# Designing a minibinder against the UPF0311 protein KDC57_01875

The target is KDC57_01875, a UPF0311 protein from Bacteroidota. The sequence used here may be one domain of it.

Target sequence: MTVPESPGLEFTCALKVDLQAAYVVGSTPHGLRRIIPITGGTVEGPSIRGVILPGGADWQIIRPDGVAELEAHYQFKTNDGVIIYIKNTGLRVASPEVAERIGRGEHVPPEDYYFRATPKFEAPPGDYAWMNDAIFICTAIKNPDHVLVHVWKVL

The binder is a helical miniprotein of 89 residues.

Starting design: MTEEEIKQLESILQARLYGEKAEYEYAESYLRSKLRKARKAYKKSKDPEEKAALRKLMIRIRRGIRNARRLKRQVEREIRKLEALMRKR

The predicted pose of the binder on its target:
């Protein structure tokens, strides 16, 4: 085989990421800064289950063209007590009208925008160490008070 | 179908089922929050018409909670069935 195949994807977990209303910094030299606290949620998957802990946030920039650049840092605790860190960076791309509706807190059908990211996990040695050793991508659905994130391992 | 294609379809179905489970859990939690709010309003109200309306609302909310739990249990059963099949191979 001399032609490379596209990599496969394997479902890892669904994250339900509970959000608080944004702290809006406003326009800065880097763009429109918003800080969206993460207050809790769940992690559900065949090999990992847990609860999302408060204390994280998305340090989001809205670009002048309306694209949201996400940078979320947060943590979850597995059902058996292990703490795992997530850094998730990505993009939400939408028409100006759709972006405005999302910004107002309206539900928008997920097919009306592009929301993709690349989560990185840090797990301690043990049953979840496999999370340190793979590249992950995700799709996301923005709801008014949470984001539903499907995490896929790149094979 | 190849083994690899079967595994990919199983993974896609897992993703859908776990996503549905999360949304039914959200729906249940949201409705419980609304029920607590309605209960508080009912206890505070001195207006018989308002109390009657709140009682009807609480009945509808309780019905919604039961439905969300039933749907979640359905999805959990499907997850167990799928994962049992995946282990068999």
């Amino acid at each position: 085989m001399t032609v490379p195949e596209s990599p496969g994807l394997e479902f890892t977990c669904a994250l339900k990421v509970d959000l608080q209303a944004a702290y809006v910094v406003g326009s800065t030299p880097h763009g429109l800064r918003r800080i969206i606290p993460i207050t809790g949620g769940t992690v559900e998957g065949p090999s990992i289950r847990g609860v999302i802990l408060p204390g994280g946030a998305d340090w989001q920039i809205i670009r002048p063209d309306g694209v949201a650049e996400l940078e979320a840092h947060y943590q979850f605790k597995t059902n058996d007590g292990v703490i795992i860190y997530i850094k998730n960076t990505g993009l939400r791309v939408a028409s100006p009208e759709v972006a405005e509706r999302i910004g107002r807190g309206e539900h928008v059908p997920p097919e009306d925008y592009y929301f993709r990211a690349t989560p990185k996990f840090e797990a301690p040695p043990g049953d979840y160490a496999w999370m340190n050793d793979a590249i992950f991508i995700c799709t996301a659905i923005k709801n008014p008070d949470h984001v539903l994130v499907h995490v896929w391992k790149v094979l | 179908m190849t083994e690899e294609e079967i595994k990919q379809l199983e993974s896609i179905l897992q993703a859908r089922l776990y996503g549905e489970k999360a949304e039914y859990e959200y729906a249940e939690s949201y409705l419980r929050s609304k029920l607590r709010k309605a209960r508080k309003a009912y206890k505070k109200s001195k207006d018989p018409e308002e109390k009657a309306a709140l009682r009807k609302l609480m009945i509808r909310i309780r019905r919604g909670i039961r439905n969300a739990r039933r749907l979640k249990r359905q999805v959990e059963r499907e997850i167990r069935k799928l994962e049992a099949l995946m282990r068999k191979r």

The site lies mostly on the target's strands, taking in Leu9 to Phe11, Ala14 to Lys16, Thr42, Glu44, Gly45, Arg49, His150 and Trp152, along with Pro46 in a loop. The binder meets it with its first helix.

Every structure, and every judgment that binding rises, falls or holds, is computed rather than measured. Each round makes substitutions in the parent, the best design so far, and is compared with it.

## Around the target's Phe11 and Trp152

Problem 1. I'm worried Ala15→Glu might wreck binding. Should I be?

Solution. Yes, binding is predicted to worsen greatly. The binder's Ala15 rests against the target's Phe11 and Trp152, and its backbone hydrogen-bonds to the target's His150. With glutamate, no reliable complex emerges. A carboxylate is probably costly to bury against these aromatic rings.

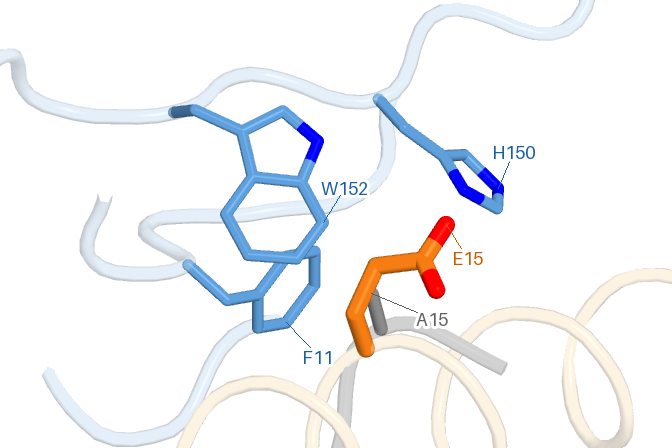
Ala15→Glu beside the target's Phe11, His150 and Trp152, with the old side chain gray, the new one orange and target residues blue. In every panel, a dashed line is a polar contact in that particular model; the text counts only contacts that most of the models share.

Problem 2. Does Ser11→Val/Tyr18→Phe/Tyr26→Phe make this a better binder?

Solution. No, it is predicted to be far worse, with no dependable binding mode. Each substitution removes a hydroxyl. In the parent, Ser11 hydrogen-bonds to the backbone of the target's Phe11, Tyr18 to its Arg49, and Tyr26 to its Asp145. Any of these losses could contribute.

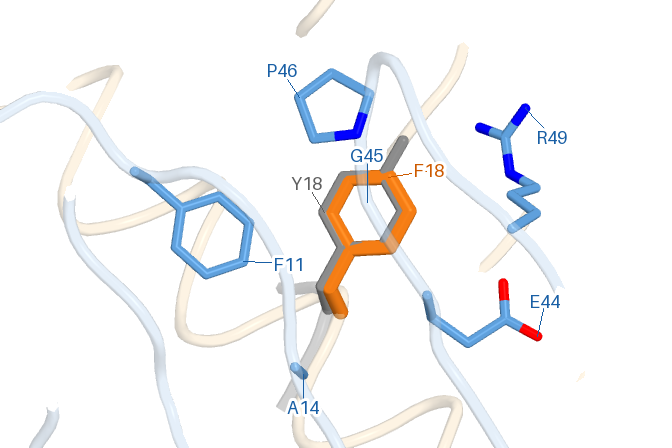
Tyr18→Phe with the target's Phe11, Glu44, Pro46 and Arg49.

Problem 3. Can I order Ala15→Met/Tyr18→Leu/Gly19→Val without worrying about losing binding?

Solution. No, predicted binding drops steeply, and the binder cannot be placed with confidence. The parent's Tyr18 covers the target's Phe11, Glu44, Gly45 and Pro46, while its Gly19 grazes the target's Ala14, Leu148 and His150. Shrinking the tyrosine while enlarging two small residues may spoil the fit, though no single cause is isolated.

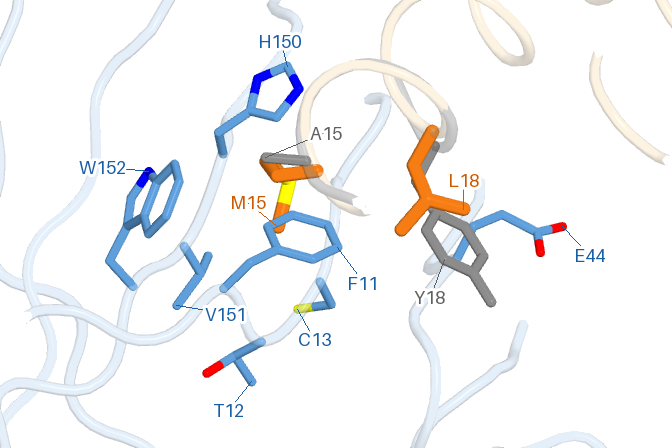
Tyr18→Leu and Ala15→Met, laid onto the parent's pose, near the target's Phe11, Glu44, His150 and Trp152.

Problem 4. Should I worry that Ala15→Ser might wreck binding?

Solution. Yes, binding is expected to weaken, although the complex holds together. Serine keeps alanine's contacts with the target's Phe11 and Trp152 and hydrogen-bonds to its His150. Elsewhere, the binder's Glu83 gains contact with the target's Pro46, and its Glu23 loses a hydrogen bond to the target's His146. A hydroxyl may suit this aromatic patch less well than a plain methyl.

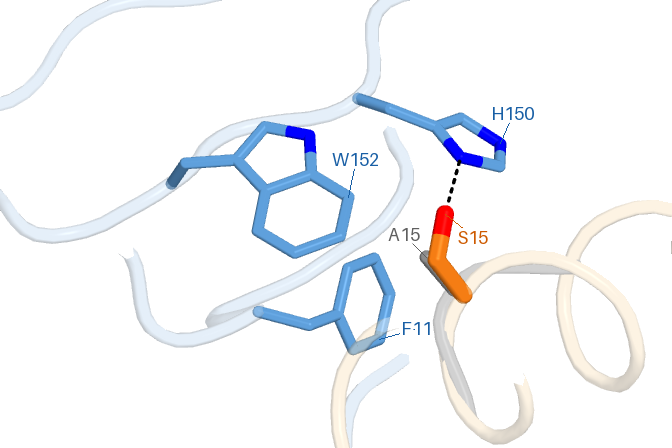
Ala15→Ser with the target's Phe11, His150 and Trp152.

Problem 5. Does Ala15→His improve the binder?

Solution. No, the prediction is much worse, with no trustworthy pose. A rigid, polar ring probably cannot fit where alanine's methyl meets the target's Phe11 and Trp152.

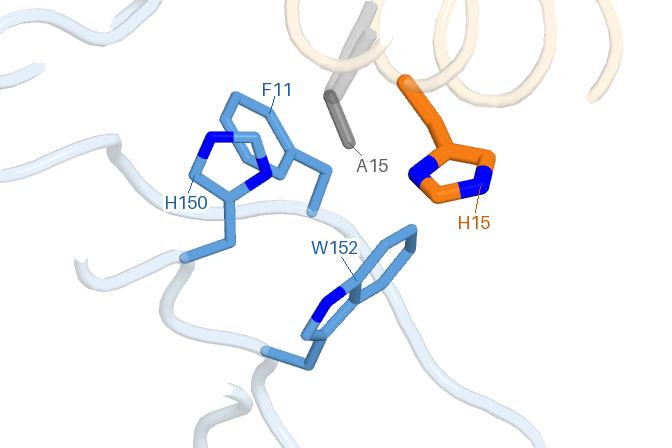
Ala15→His with the target's Phe11, His150 and Trp152.

## Along the site, from the target's Leu9 to its Asp145

Problem 6. Can I order Gln8→Glu/Glu25→Arg/Glu83→Asp without risking binding?

Solution. No, binding is predicted to drop. The binder's Glu25 sits near the like charge of the target's Glu44. Arginine turns that into a salt bridge, touches the target's Thr42 and hydrogen-bonds to the backbone of its Gly50.

However, binder position 8 loses its hydrogen bond to the backbone of the target's Leu9, and position 83 its faint touch on the target's Pro46. The binder's Tyr18 also releases the target's Arg49. These losses may outweigh the salt bridge, but arginine is not tested alone.

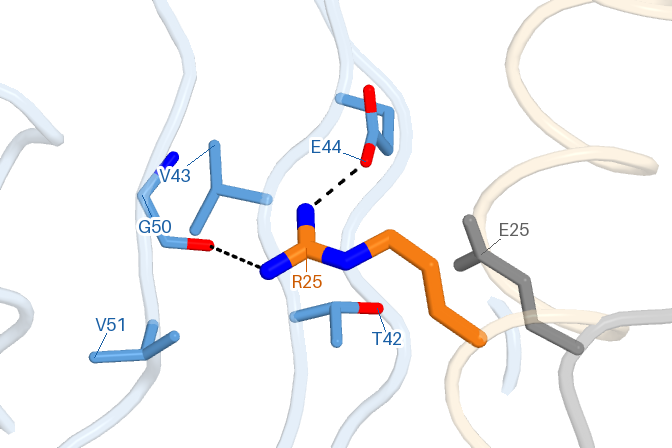
Glu25→Arg with the target's Thr42, Glu44 and Gly50.

Problem 7. I'm worried Tyr26→Ser might wreck binding. Should I be?

Solution. No, it is predicted to enhance binding, and this design becomes the parent. The binder's Tyr26 lies against the target's Lys16, Asp145 and His146, with a hydrogen bond to Asp145. Serine keeps only the Lys16 contact. Fewer contacts do not explain a gain, though the large ring may have been an awkward fit.

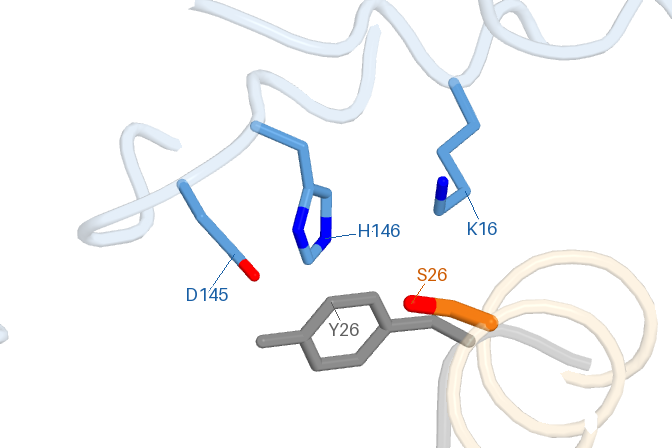
Tyr26→Ser with the target's Lys16, Asp145 and His146.

Problem 8. Does Ile12→Met make this a better binder?

Solution. No, predicted binding is about the same, so the parent stays. Isoleucine now only brushes the target's Trp152, as does methionine. Exchanging hydrophobic side chains at so marginal a contact seems to matter little.

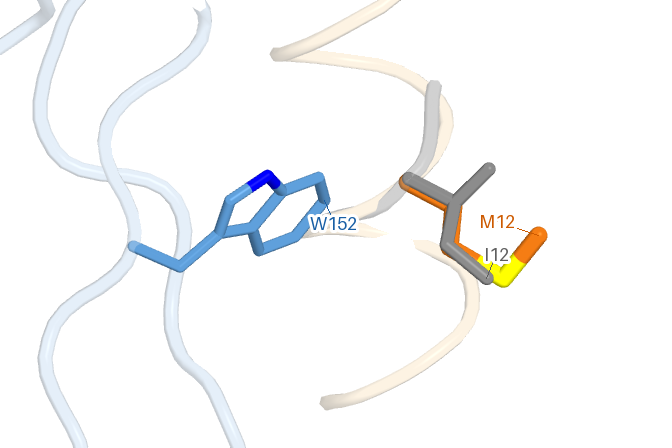
Ile12→Met beside the target's Trp152.

Problem 9. Can I order Ala15→Val without fear of losing binding?

Solution. No, modelled binding falls sharply, and no convincing complex forms. Valine is nonpolar like alanine, so hydrophobicity is apparently not enough. Branching right beside the backbone probably crowds the target's Phe11 and Trp152, and it also suits a helix less well.

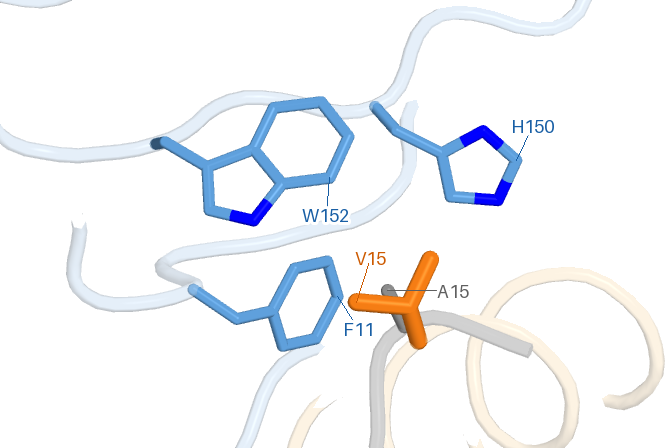
Ala15→Val with the target's Phe11, His150 and Trp152.

Problem 10. Should I worry that Ser11→Asp/Gln14→Asn/Glu25→Pro might wreck binding?

Solution. Yes, the prediction is far worse, and the binder finds no reliable position. Aspartate cannot donate a hydrogen bond to the backbone of the target's Phe11 as serine can. Asparagine shortens a side chain that leans on the same residue, and proline tends to break helices. Any of the three could be responsible.

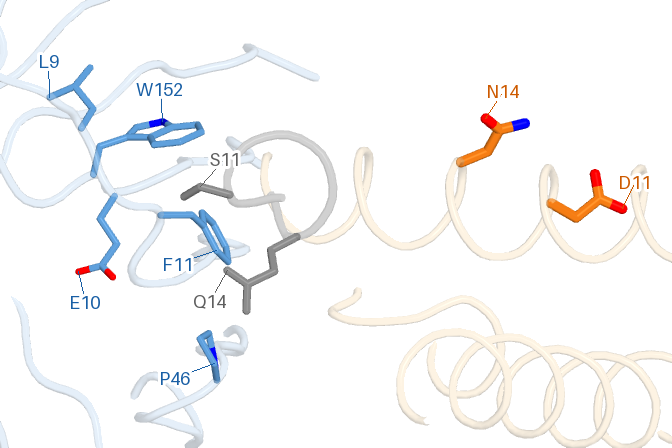
Gln14→Asn and Ser11→Asp, laid onto the parent's pose, near the target's Leu9, Phe11, Pro46 and Trp152.

## The target's Thr42 and Glu44, and the Phe11 patch

Problem 11. Does Glu25→Tyr make this a better binder?

Solution. No, it is predicted to be about the same, and it is not kept. Tyrosine removes the like-charge pairing and lies against the target's Thr42 and Glu44. The binder's Ala22 also gains contact with both, and its Glu23 with the target's Lys16. The contacts do not explain why these additions bring no benefit.

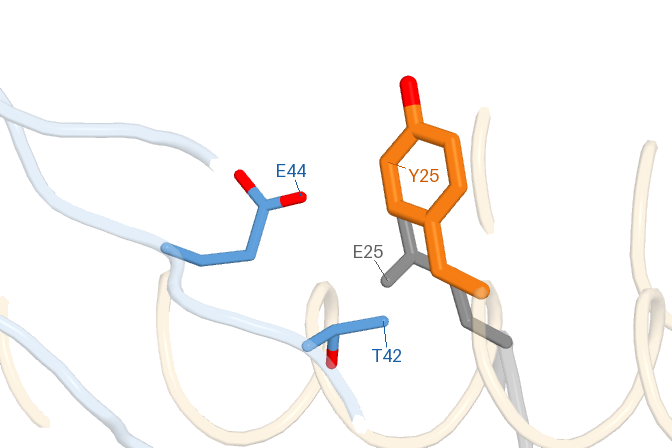
Glu25→Tyr with the target's Thr42 and Glu44.

Problem 12. Can I order Gln14→Ala without worrying about losing binding?

Solution. No, a large drop is predicted. Alanine still touches the target's Phe11, as glutamine does, and the binder's Glu23 even gains a hydrogen bond to the target's Asn143. The contacts leave the loss unexplained, though the longer glutamine may cover the ring more fully.

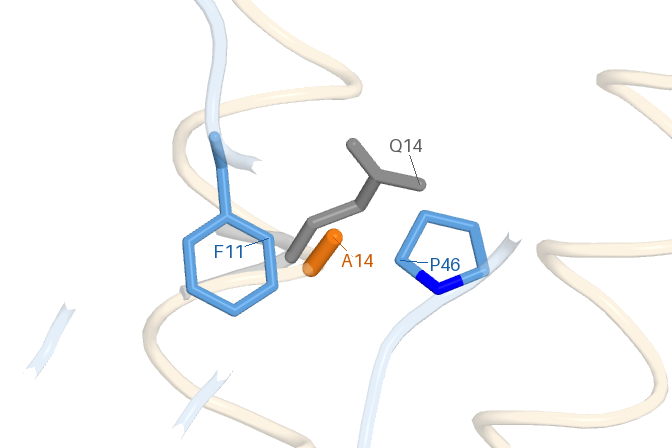
Gln14→Ala with the target's Phe11 and Pro46.

Problem 13. I'm worried Ala15→Gly/Glu23→Ser/Lys34→Gln might wreck binding. Should I be?

Solution. Yes, binding is expected to be much weaker. Lacking alanine's methyl, glycine only skims the target's Phe11, His150 and Trp152, and it may loosen the helix. Serine gives up Glu23's hold on the target's His146 and Leu148, while the binder's Lys21 loses packing against the target's Glu44. Binder position 34 has no lasting contact either way, so the other two substitutions are likelier causes.

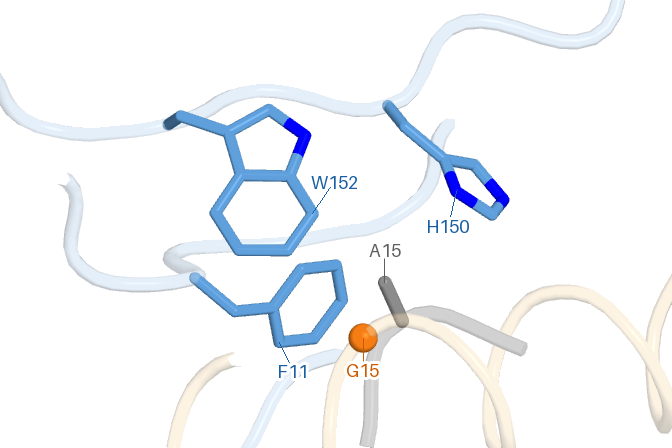
Ala15→Gly with the target's Phe11, His150 and Trp152.

Problem 14. Does Glu25→Ile improve the binder?

Solution. Yes, predicted binding improves, and this design becomes the parent. Isoleucine removes the repulsion and settles against the target's Thr42 and Glu44. The binder's Ala22 gains contact with both, and its Glu23 with the target's Lys16. Tyrosine makes similar contacts without a gain, so charge removal seems insufficient. A compact aliphatic shape may better fit the nonpolar parts of these two target side chains.

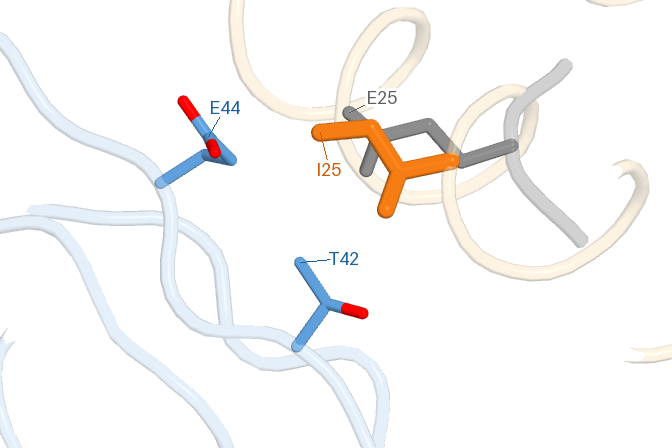
Glu25→Ile with the target's Thr42 and Glu44.

## The target's His150 and its Ala14 to Lys16 strand

Problem 15. Can I order Ala15→Ser on this parent without risking binding?

Solution. No, binding is predicted to drop, as in round 4. Serine again touches the target's Phe11 and Trp152 and hydrogen-bonds to its His150. However, the binder's Ser11 loses its bond to the backbone of the target's Phe11, and its Glu23 loses packing on the target's His146. The hydroxyl may nudge the helix out of place.

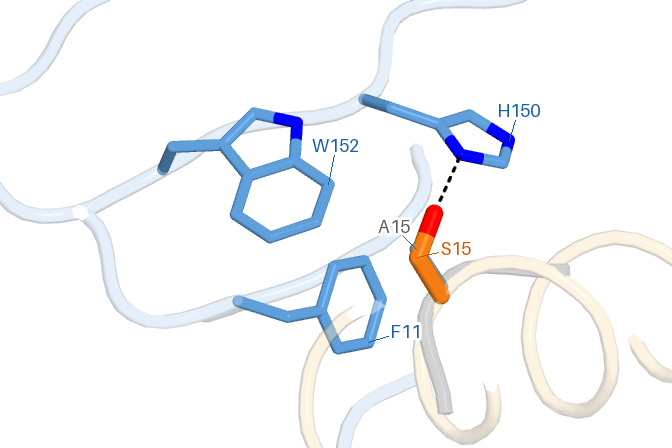
Ala15→Ser with the target's Phe11, His150 and Trp152.

Problem 16. Should I worry that Ala15→Ser/Ala22→Ile/Lys56→Arg might wreck binding?

Solution. No, binding is predicted to improve, and all three substitutions pass into the new parent. The binder's Ala22 touches the target's Thr42 and Glu44, whereas isoleucine reaches Ala14, Leu15 and Lys16 while keeping Glu44. The binder's Glu23 loses its contacts with the target's Lys16 and His146.

Ser15 makes its usual contacts and is unfavorable alone, and position 56, on the second helix, has no persistent target contact. Wider hydrophobic packing by Ile22 is therefore the likeliest explanation, though no round isolates it.

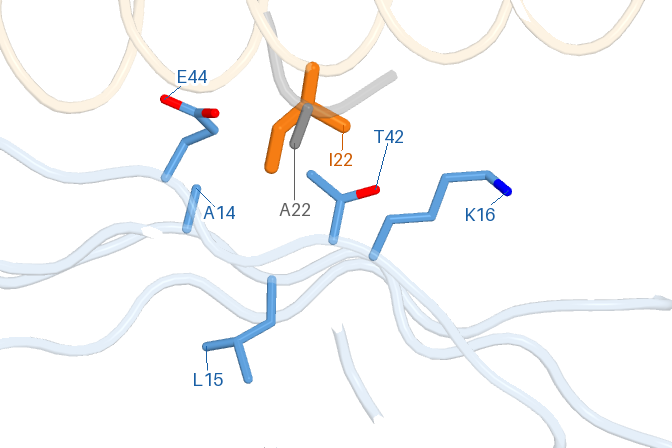
Ala22→Ile with the target's Ala14, Leu15, Lys16, Thr42 and Glu44.

Problem 17. Does Ser11→Ala/Ile12→Asp/Ser15→Arg make this a better binder?

Solution. No, it is predicted to be worse. Alanine loses the hydrogen bond to the backbone of the target's Phe11, and aspartate, like isoleucine, only grazes its Trp152. Arginine lies against the target's Phe11, His150 and Trp152 but loses serine's bond to His150. The missing bonds may explain the decline. The complex survives this large residue at position 15, perhaps because its flexible chain can bend away.

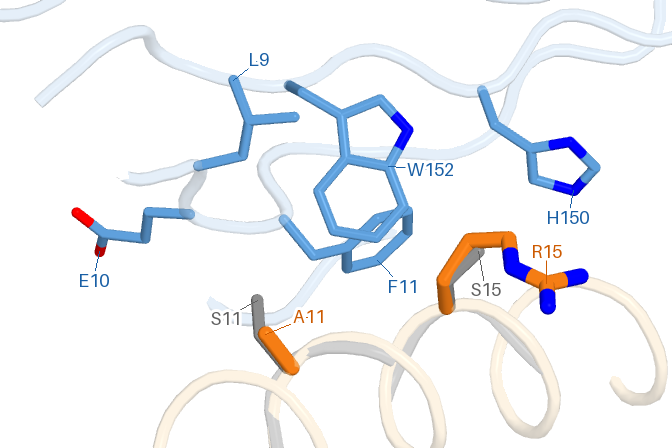
Ser15→Arg and Ser11→Ala with the target's Leu9, Phe11, His150 and Trp152.

## What this target wants from a binder

The best design overall comes from round 16 and carries Ala15→Ser/Ala22→Ile/Glu25→Ile/Tyr26→Ser/Lys56→Arg. Its interface is confidently modelled, and it is predicted to bind far better than the starting design.

Final design: MTEEEIKQLESILQSRLYGEKIEYISAESYLRSKLRKARKAYKKSKDPEEKAALRRLMIRIRRGIRNARRLKRQVEREIRKLEALMRKR

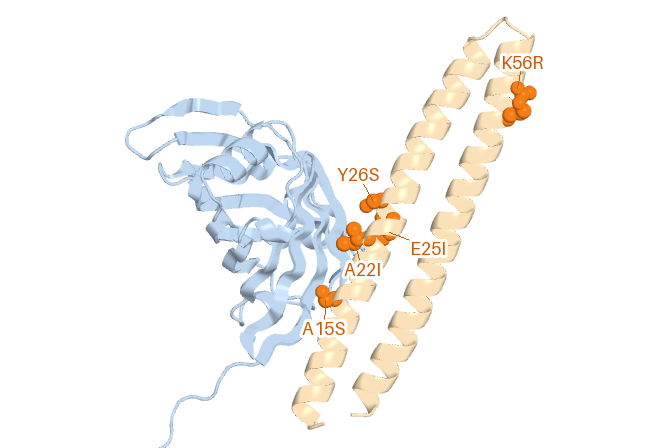
The whole final complex, with the target pale blue, the binder pale orange and side chains that differ from the start as orange spheres.

The predictions favor a helix that fits closely over the target's Phe11 and Trp152. Binder position 15 does best with a small side chain: alanine wins every single-substitution comparison, and serine succeeds only alongside Ile22 and Arg56. Keep the binder's Gln14 against the target's Phe11. Its Ser11, which bonds to the target backbone, and Tyr18, which spans the target's Phe11 and Glu44 to Pro46, also look worth keeping, though they are only changed in combinations.

Farther along the binder, Lys21 supplies a salt bridge to the target's Glu44. The predictions favor compact hydrophobic side chains nearby: isoleucine at 25 against the target's Thr42 and Glu44, and probably isoleucine at 22 against its Ala14 to Lys16. At binder position 26, small serine is preferred to tyrosine.

Avoid glutamate, histidine and valine at binder position 15 and alanine at 14, and be wary of glycine or proline substitutions in the contact helix. Extra contacts alone do not guarantee better predicted binding.